# Mutations in a minibinder against a Gracilibacillus CoxG family protein

The target is a CoxG family protein from Gracilibacillus.

Target sequence: MPSGTHFVQLDLPIGKVWDFVSDFEKWADLVPGYIEHRVEDDYRSVWKFKGEVAKIHKTITLYININKWEKPNCVSFSLQDKSKNIVGEGCFKATAEDAEHTDVTGSLTITANGILGPMVNGVLKTFIPKTTIEFTEAVANRMVEESAVSK

Starting binder sequence: DEIEELEEAFEKFVELLEKAEKDGYDDGDELFKEFLENNKDFGKLFKNEKAKNAFALLLYFYLLEDDEETKKEFKEELIEIFLAALKEKKQ

Predicted structure:
């Protein structure tokens, strides 16, 4: 299965980490290919991403469902496109190492189904781990930047 | 010539996949394997991992795309990838 997991340690209290992560507006633009998103309620959102292959640009629409909000330690979600040819799940996990330090793990699994799913999954096996690292690091960096400015 | 034959074979394969999808087949990998076995010049393309990955993604999105103008764009780009890779990998 195409999947990625990335661990970072932050010099931030877990409450501040949670407040940042749970507010999509603070990091949505850091998702690779991000175009826009629309939050429908506390559990559902629709996201659009720009995919580029060779000279072709394609807008990919994914429907995100939050499975569980477990403040301050965990958010888990599932994703799918309209036809369920792209499906996935992921989570954000945070653990207080102490009052001023938080361990964070981001995880993502994406599976292509349908007539050429196995071949596309072969491609995704290299792409998803890299994307998970880049995104997790980008969000971590923004959290640190925002904390420095706000106080 | 060789380029024209590749274009015709590719168009026939795309038509085969479109019919298979419409008829509810889930086994496009088997159809793709058979196509490659019957058209060895495409098989040479997949020695180039970068071209293979681009082709796989474009074909997947081509099959999912509903807009005919956009599907035509994808098809043209798929053919260009084959031609460029064949020109580069003449062995």

All structures and binding effects described here are model predictions, and experiments might show something different.

## E77→L

Binder residue E77, in helix 4, lies against A54, K55 and I56 of the target. Swapping in leucine is predicted to weaken binding, so the starting design stays. The mutant cannot be placed on the target with confidence, and its contacts are unknown. One possibility is that glutamate suits this site because its carbon stem can pack while its charge complements target K55, whereas leucine offers only packing.

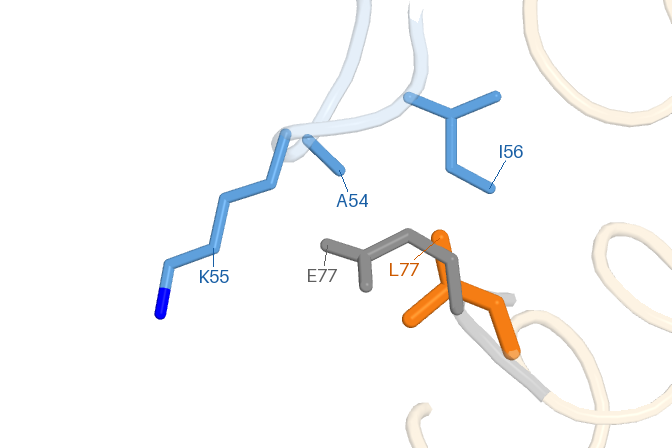
E77→L beside target A54, K55 and I56, with the old side chain in gray, the new one in orange and target residues in blue. Each close-up shows one of several predicted models, with close polar atoms joined by dashes; only those that persist from model to model count as bonds in the text.

## K33→M

K33, in binder helix 2, makes no consistent contact with the target in the starting design. Methionine here leaves predicted affinity about unchanged and is not kept. M33 also finds no steady partner, and binder L57 loses its contact with target V123. In this pose, position 33 seems too little involved for its charge to matter.

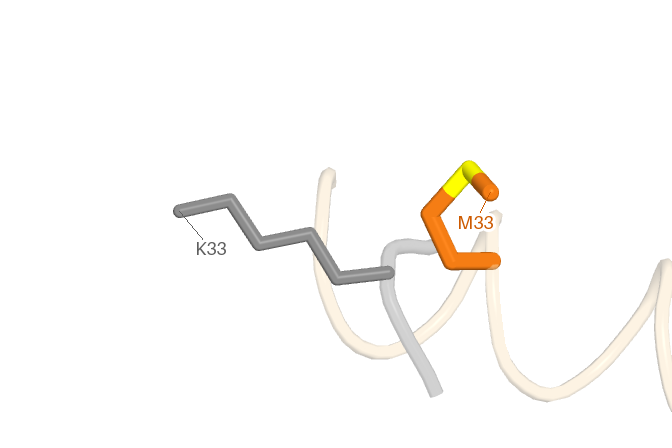
K33→M, with no target residue near enough to draw.

## Y60→F

Y60, in binder helix 3, hydrogen bonds to the backbone of target N85 and N113 and packs against I86, A112, L116 and V120. The computed effect of Y60→F on binding is neutral, and tyrosine stays. F60 gives up the hydrogen bonds but keeps the same hydrophobic partners and rests against N85. This suggests that the ring supplies most of the value, perhaps because the hydroxyl's bonds only repay the cost of removing it from water.

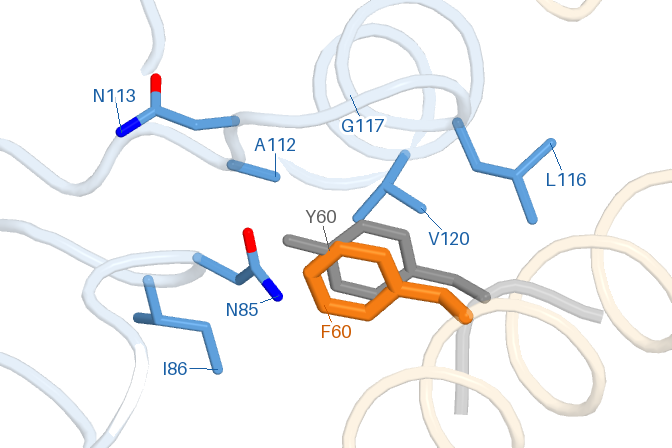
Y60→F among target N85, I86, A112, N113, L116, G117 and V120.

## A20→F

A20, in binder helix 1, only grazes target I115. With phenylalanine swapped in, the design is expected to bind about equally well, and the mutation is set aside. F20 has no stable target contact. Binder F32 shifts from target M119 to L116, and binder G28 loses its backbone hydrogen bond to I115. The extra bulk appears to rearrange nearby contacts without a net gain.

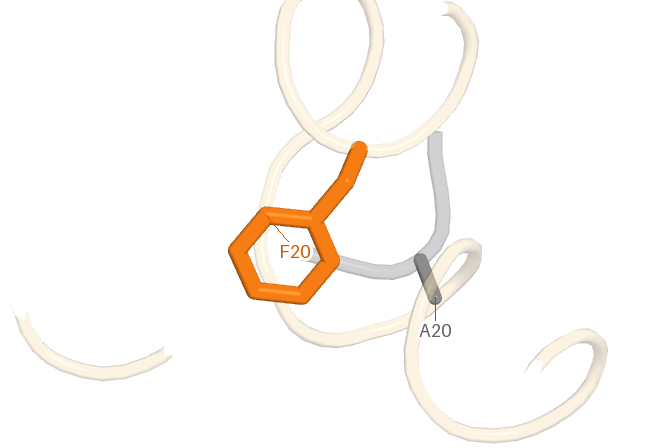
A20→F, with the old binder overlaid on the new pose and no target residue close enough to show.

## E65→R

E65, in the binder loop after helix 3, forms a salt bridge with target K58. Arginine at this position lowers predicted affinity and is not carried forward. No reliable pose emerges for the mutant. The likely cause is charge reversal, which removes an attraction and puts a positive group near the target's lysine.

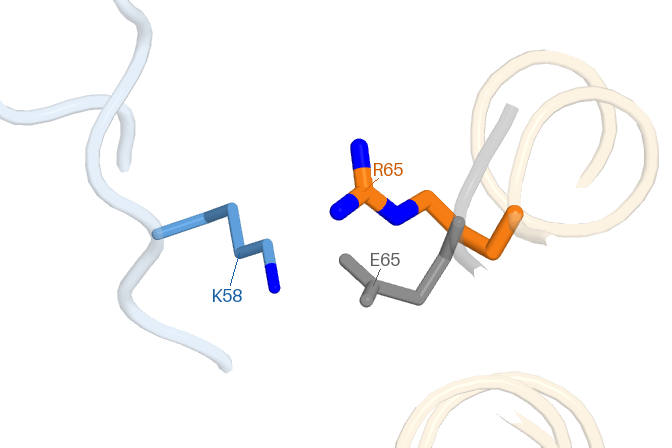
E65→R beside target K58.

## E65→K

This mutant replaces the same glutamate, the partner of target K58, with lysine. The modelled effect on binding is negative, so the starting design remains the best design so far. Again the binder's placement is uncertain. Arginine and lysine differ in shape but share a charge, which points to electrostatics as the common problem.

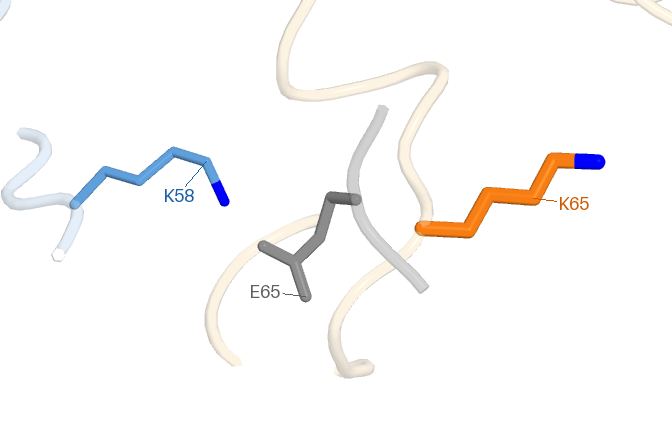
E65→K near target K58, with the mutant overlaid on the earlier design's pose.

## A56→W

A56, in binder helix 3, touches target M119. Swapping in tryptophan is predicted to make a far stronger binder, and this mutant becomes the best design so far.

W56 reaches target L116 as well as M119, and binder K33 now lies against I115. Some contacts disappear: the backbone hydrogen bond from binder G28 to target I115, and the packing of binder F32 and F61 against target M119 and I60, respectively. The broad indole ring probably covers a hydrophobic stretch of the target helix that alanine is too small to bury, outweighing these losses.

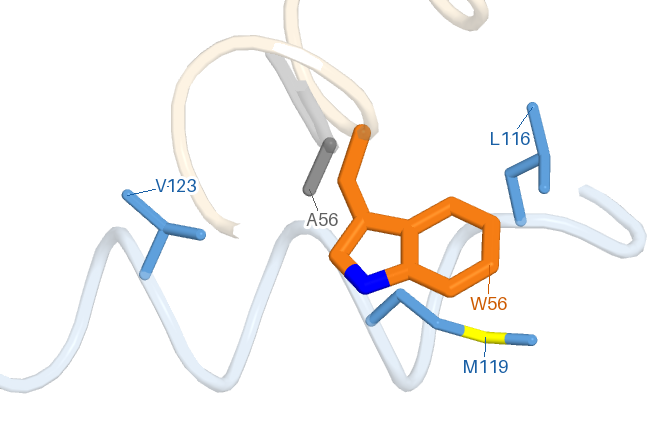
A56→W against target L116, M119 and V123.

## L64→N

In the design carrying W56, L64 sits at the end of helix 3 and contacts target N85. Changing it to asparagine lowers computed affinity, so leucine is retained. N64 hydrogen bonds to N85, while binder Y60 loses contact with target A112. A bond between two amides competes with water, and here it probably does not compensate for the lost packing.

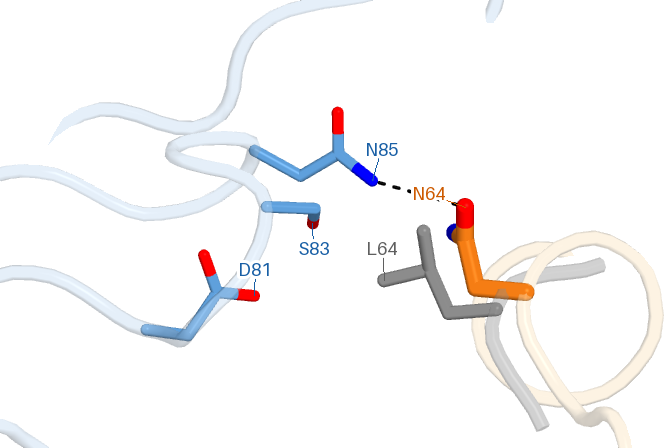
L64→N near target D81, S83 and N85.

## D29→F

D29, in binder helix 2, rests against target I115. The predicted effect of D29→F on binding is negative, and the mutation is dropped. F29 touches the same isoleucine and gains no other partner, so the contacts do not explain the decline. A bulky, nonpolar ring may be a poor match for the polar backbone of this target loop.

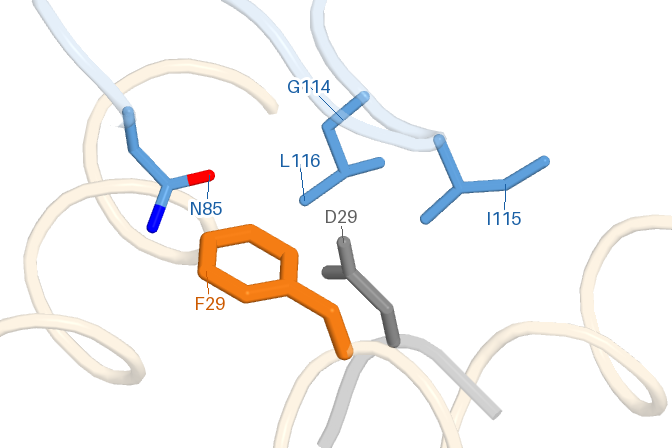
D29→F beside target N85, G114, I115 and L116.

## E65→Q

Binder E65 still forms its salt bridge with target K58 in the W56 design. Substituting glutamine, which is similar in size but uncharged, is expected to leave a weaker binder, so E65 stays. Q65 hydrogen bonds to K58, and binder F61 no longer packs against that lysine. Together with the arginine and lysine mutants, this suggests that the negative charge itself matters.

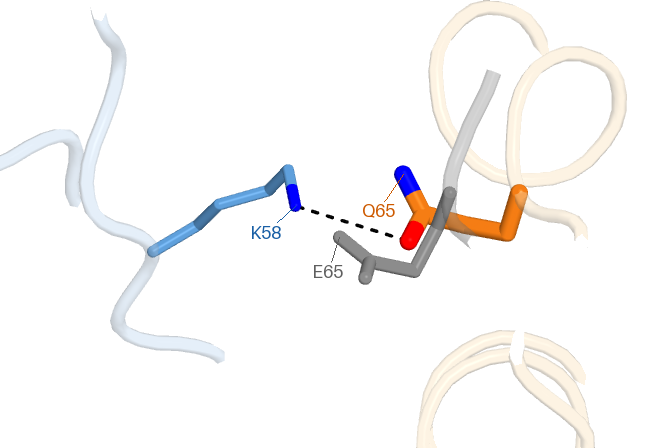
E65→Q beside target K58.

## Y60→I

Isoleucine replaces binder Y60, which bonds to the backbone of target N85 and N113 and sits among I86, A112, L116 and V120. The mutation sharply lowers predicted affinity and is discarded. The model gives no dependable pose. Since phenylalanine is tolerated, hydrophobicity alone seems insufficient: a shorter, branched side chain probably cannot fill the space that the flat ring occupies.

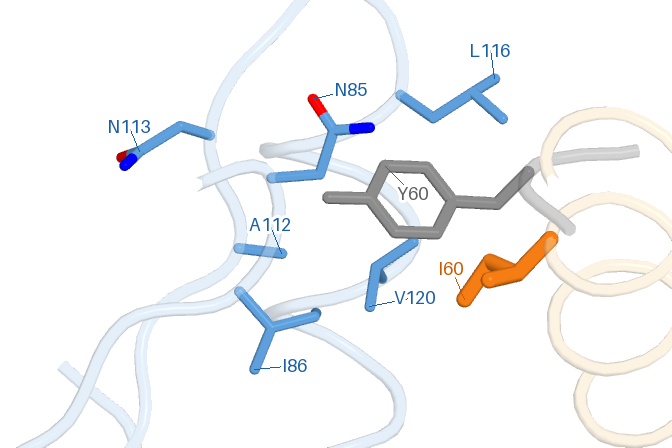
Y60→I among target N85, I86, A112, N113, L116 and V120.

## Y62→F

Y62 lies in binder helix 3 and has no lasting contact with the target. The effect of Y62→F on predicted binding is positive, making A56→W/Y62→F the best design so far. F62 has no steady target partner either, so the contacts do not account for the gain. Removing the hydroxyl might improve the binder's internal packing and steady the helix that presents W56 and Y60.

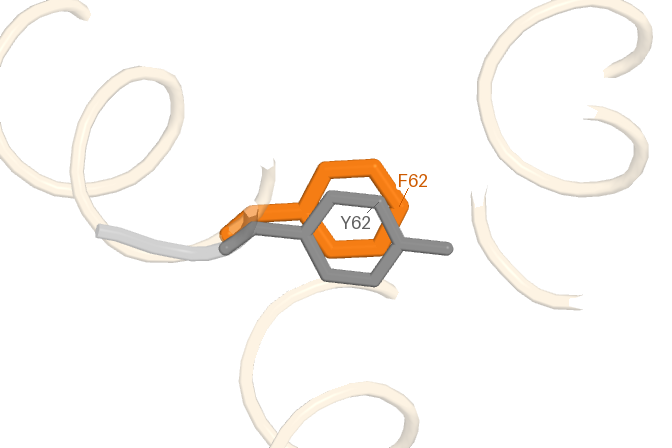
Y62→F, with no target residue within drawing range.

## Y60→H

This mutant puts histidine in place of binder Y60, with its bonds to the target backbone at N85 and N113 and its packing against I86, A112, L116 and V120. The swap is predicted to give a much weaker binder and is not adopted.

H60 keeps only L116 and V120, although binder L57 gains a contact with V120. Histidine is aromatic, but it is smaller and more polar than tyrosine. The mutants at this position together imply a preference for a hydrophobic, six-membered ring that can reach target I86 and A112.

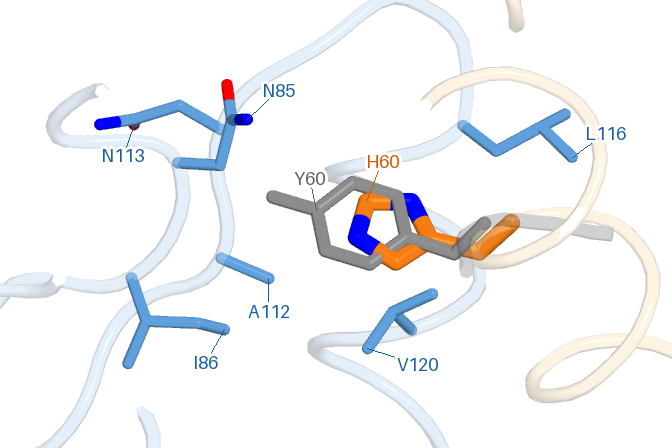
Y60→H among target N85, I86, A112, N113, L116 and V120.

## Y25→W

Y25, in binder helix 2, contacts target I115 in the best design so far. Tryptophan keeps modelled affinity roughly where it is, and tyrosine is retained. W25 makes no consistent target contact, while binder D29 settles against I115 and binder L36 against M119. The lost and gained contacts may simply cancel.

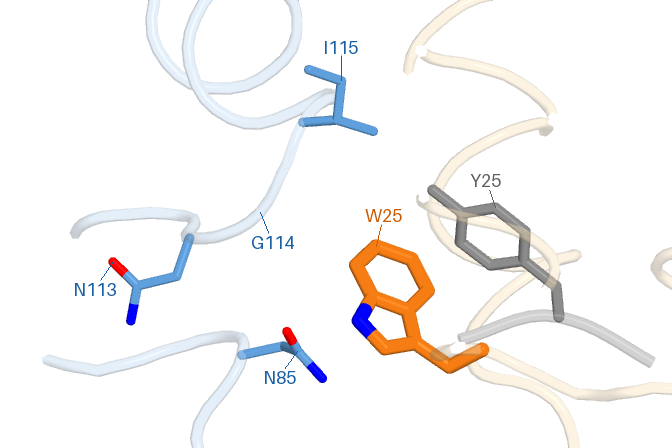
Y25→W near target N85, N113, G114 and I115.

## F32→L

F32, also in binder helix 2, now makes only marginal contact with target I115. The computed effect of F32→L on binding is negative, so F32 stays. L32 has no stable contact with the target, but losing so faint an interaction hardly explains the result. The larger ring may instead support the binder's core and the position of helix 2.

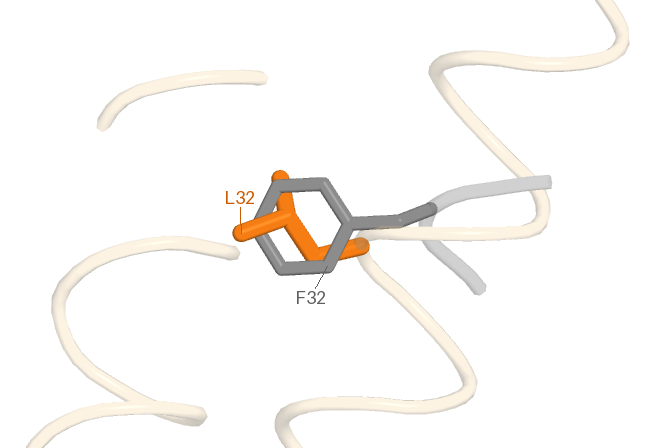
F32→L, with the old binder overlaid on the new pose and no target residue near enough to draw.

## D29→E

In the A56→W/Y62→F design, binder D29 just brushes target I115. Swapping in glutamate is predicted to strengthen binding, and D29→E/A56→W/Y62→F becomes the best design so far.

E29 packs against target G114 and I115 and hydrogen bonds to the I115 backbone, while binder Y25 gains a contact with N85. The extra methylene probably brings the carboxylate within reach of the loop's backbone. This also fits the phenylalanine mutant, which has length but no group to accept that bond.

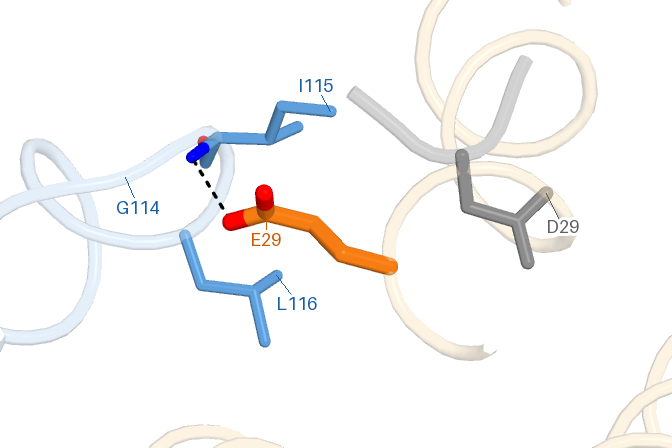
D29→E beside target G114, I115 and L116.

## L36→F

L36, in binder helix 2, lies against target L116. Phenylalanine here reduces predicted affinity and is not kept. F36 has no steady target contact. Binder L17 and F32 now touch L116, and F32 also reaches M119. However, binder E29 loses both its G114 contact and its bond to the I115 backbone, and Y25 leaves N85. The larger side chain seems to shift helix 2, trading well-placed interactions for less useful ones.

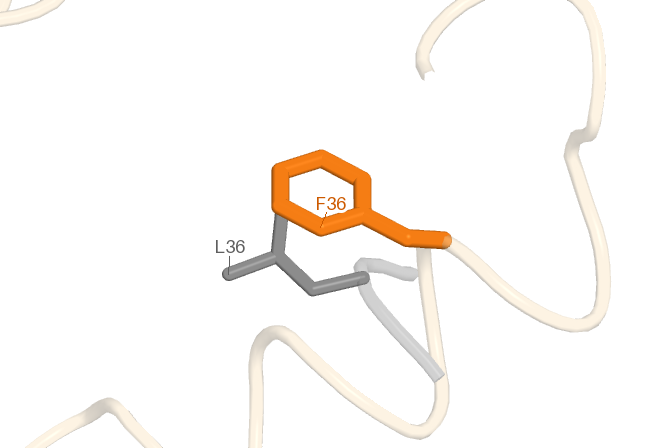
L36→F, with the old binder overlaid on the new pose and no target residue close enough to show.

## K33→M in the D29→E/A56→W/Y62→F background

Binder K33, which has no steady partner in the starting design, now packs against target I115. The modelled effect of K33→M on binding is negative in this background, so lysine stays. M33 still touches I115, and the contacts leave the loss unexplained. Lysine might help orient binder E29, one helical turn away, through its charge. The same mutation is predicted to be neutral in the starting design, so a result need not transfer between backgrounds.

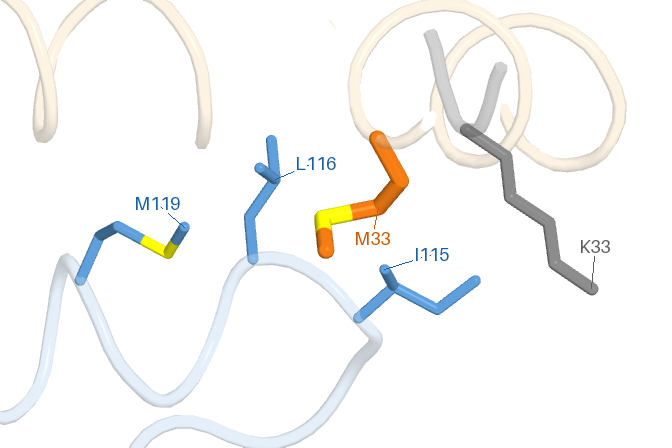
K33→M near target I115, L116 and M119.

## The final design

The best design overall carries D29→E/A56→W/Y62→F. It is predicted to bind far more strongly than the starting design, and its interface is modelled with confidence.

Final binder sequence: DEIEELEEAFEKFVELLEKAEKDGYDDGEELFKEFLENNKDFGKLFKNEKAKNAFWLLLYFFLLEDDEETKKEFKEELIEIFLAALKEKKQ

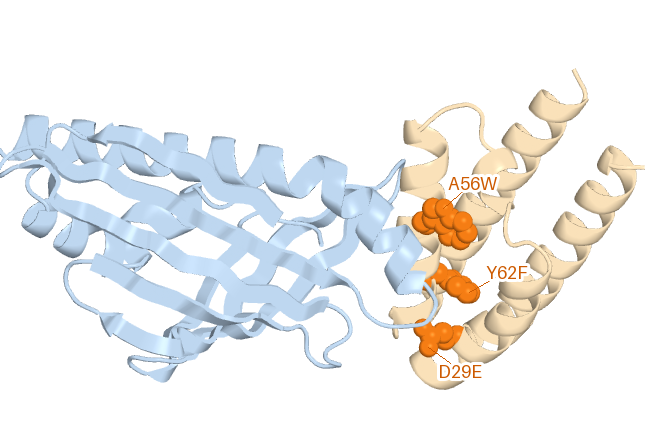
The whole final complex, with the target in pale blue, the binder in pale orange and side chains that differ from the start as orange spheres.

## What this target wants from a binder

The predictions favor broad hydrophobic coverage of target L116, M119, V120 and V123 by binder helix 3. Tryptophan at position 56 gives the largest predicted gain. Position 60 does best with tyrosine or phenylalanine, whose rings extend to target I86 and A112, and leucine is preferred to asparagine at 64. Binder N53, L57, L58, L59, F61 and F74 add packing against the target helix and against V53, I56 and K58, although alternatives at these positions are untested.

Around this center, the predictions favor well-placed glutamates. Binder E65 pairs with target K58, E77 lies along A54 to I56, and E29 reaches the backbone of I115. Binder E80, also untested, forms a salt bridge with K55. Away from close contact, phenylalanine is favored at binder positions 32 and 62, possibly because it supports the fold.

The models disfavor isoleucine or histidine at binder position 60 most strongly. They also argue against removing or reversing the charge at 65, placing a hydrophobic side chain at 29 or 77, enlarging L36 to phenylalanine, and replacing K33 with methionine in the final design.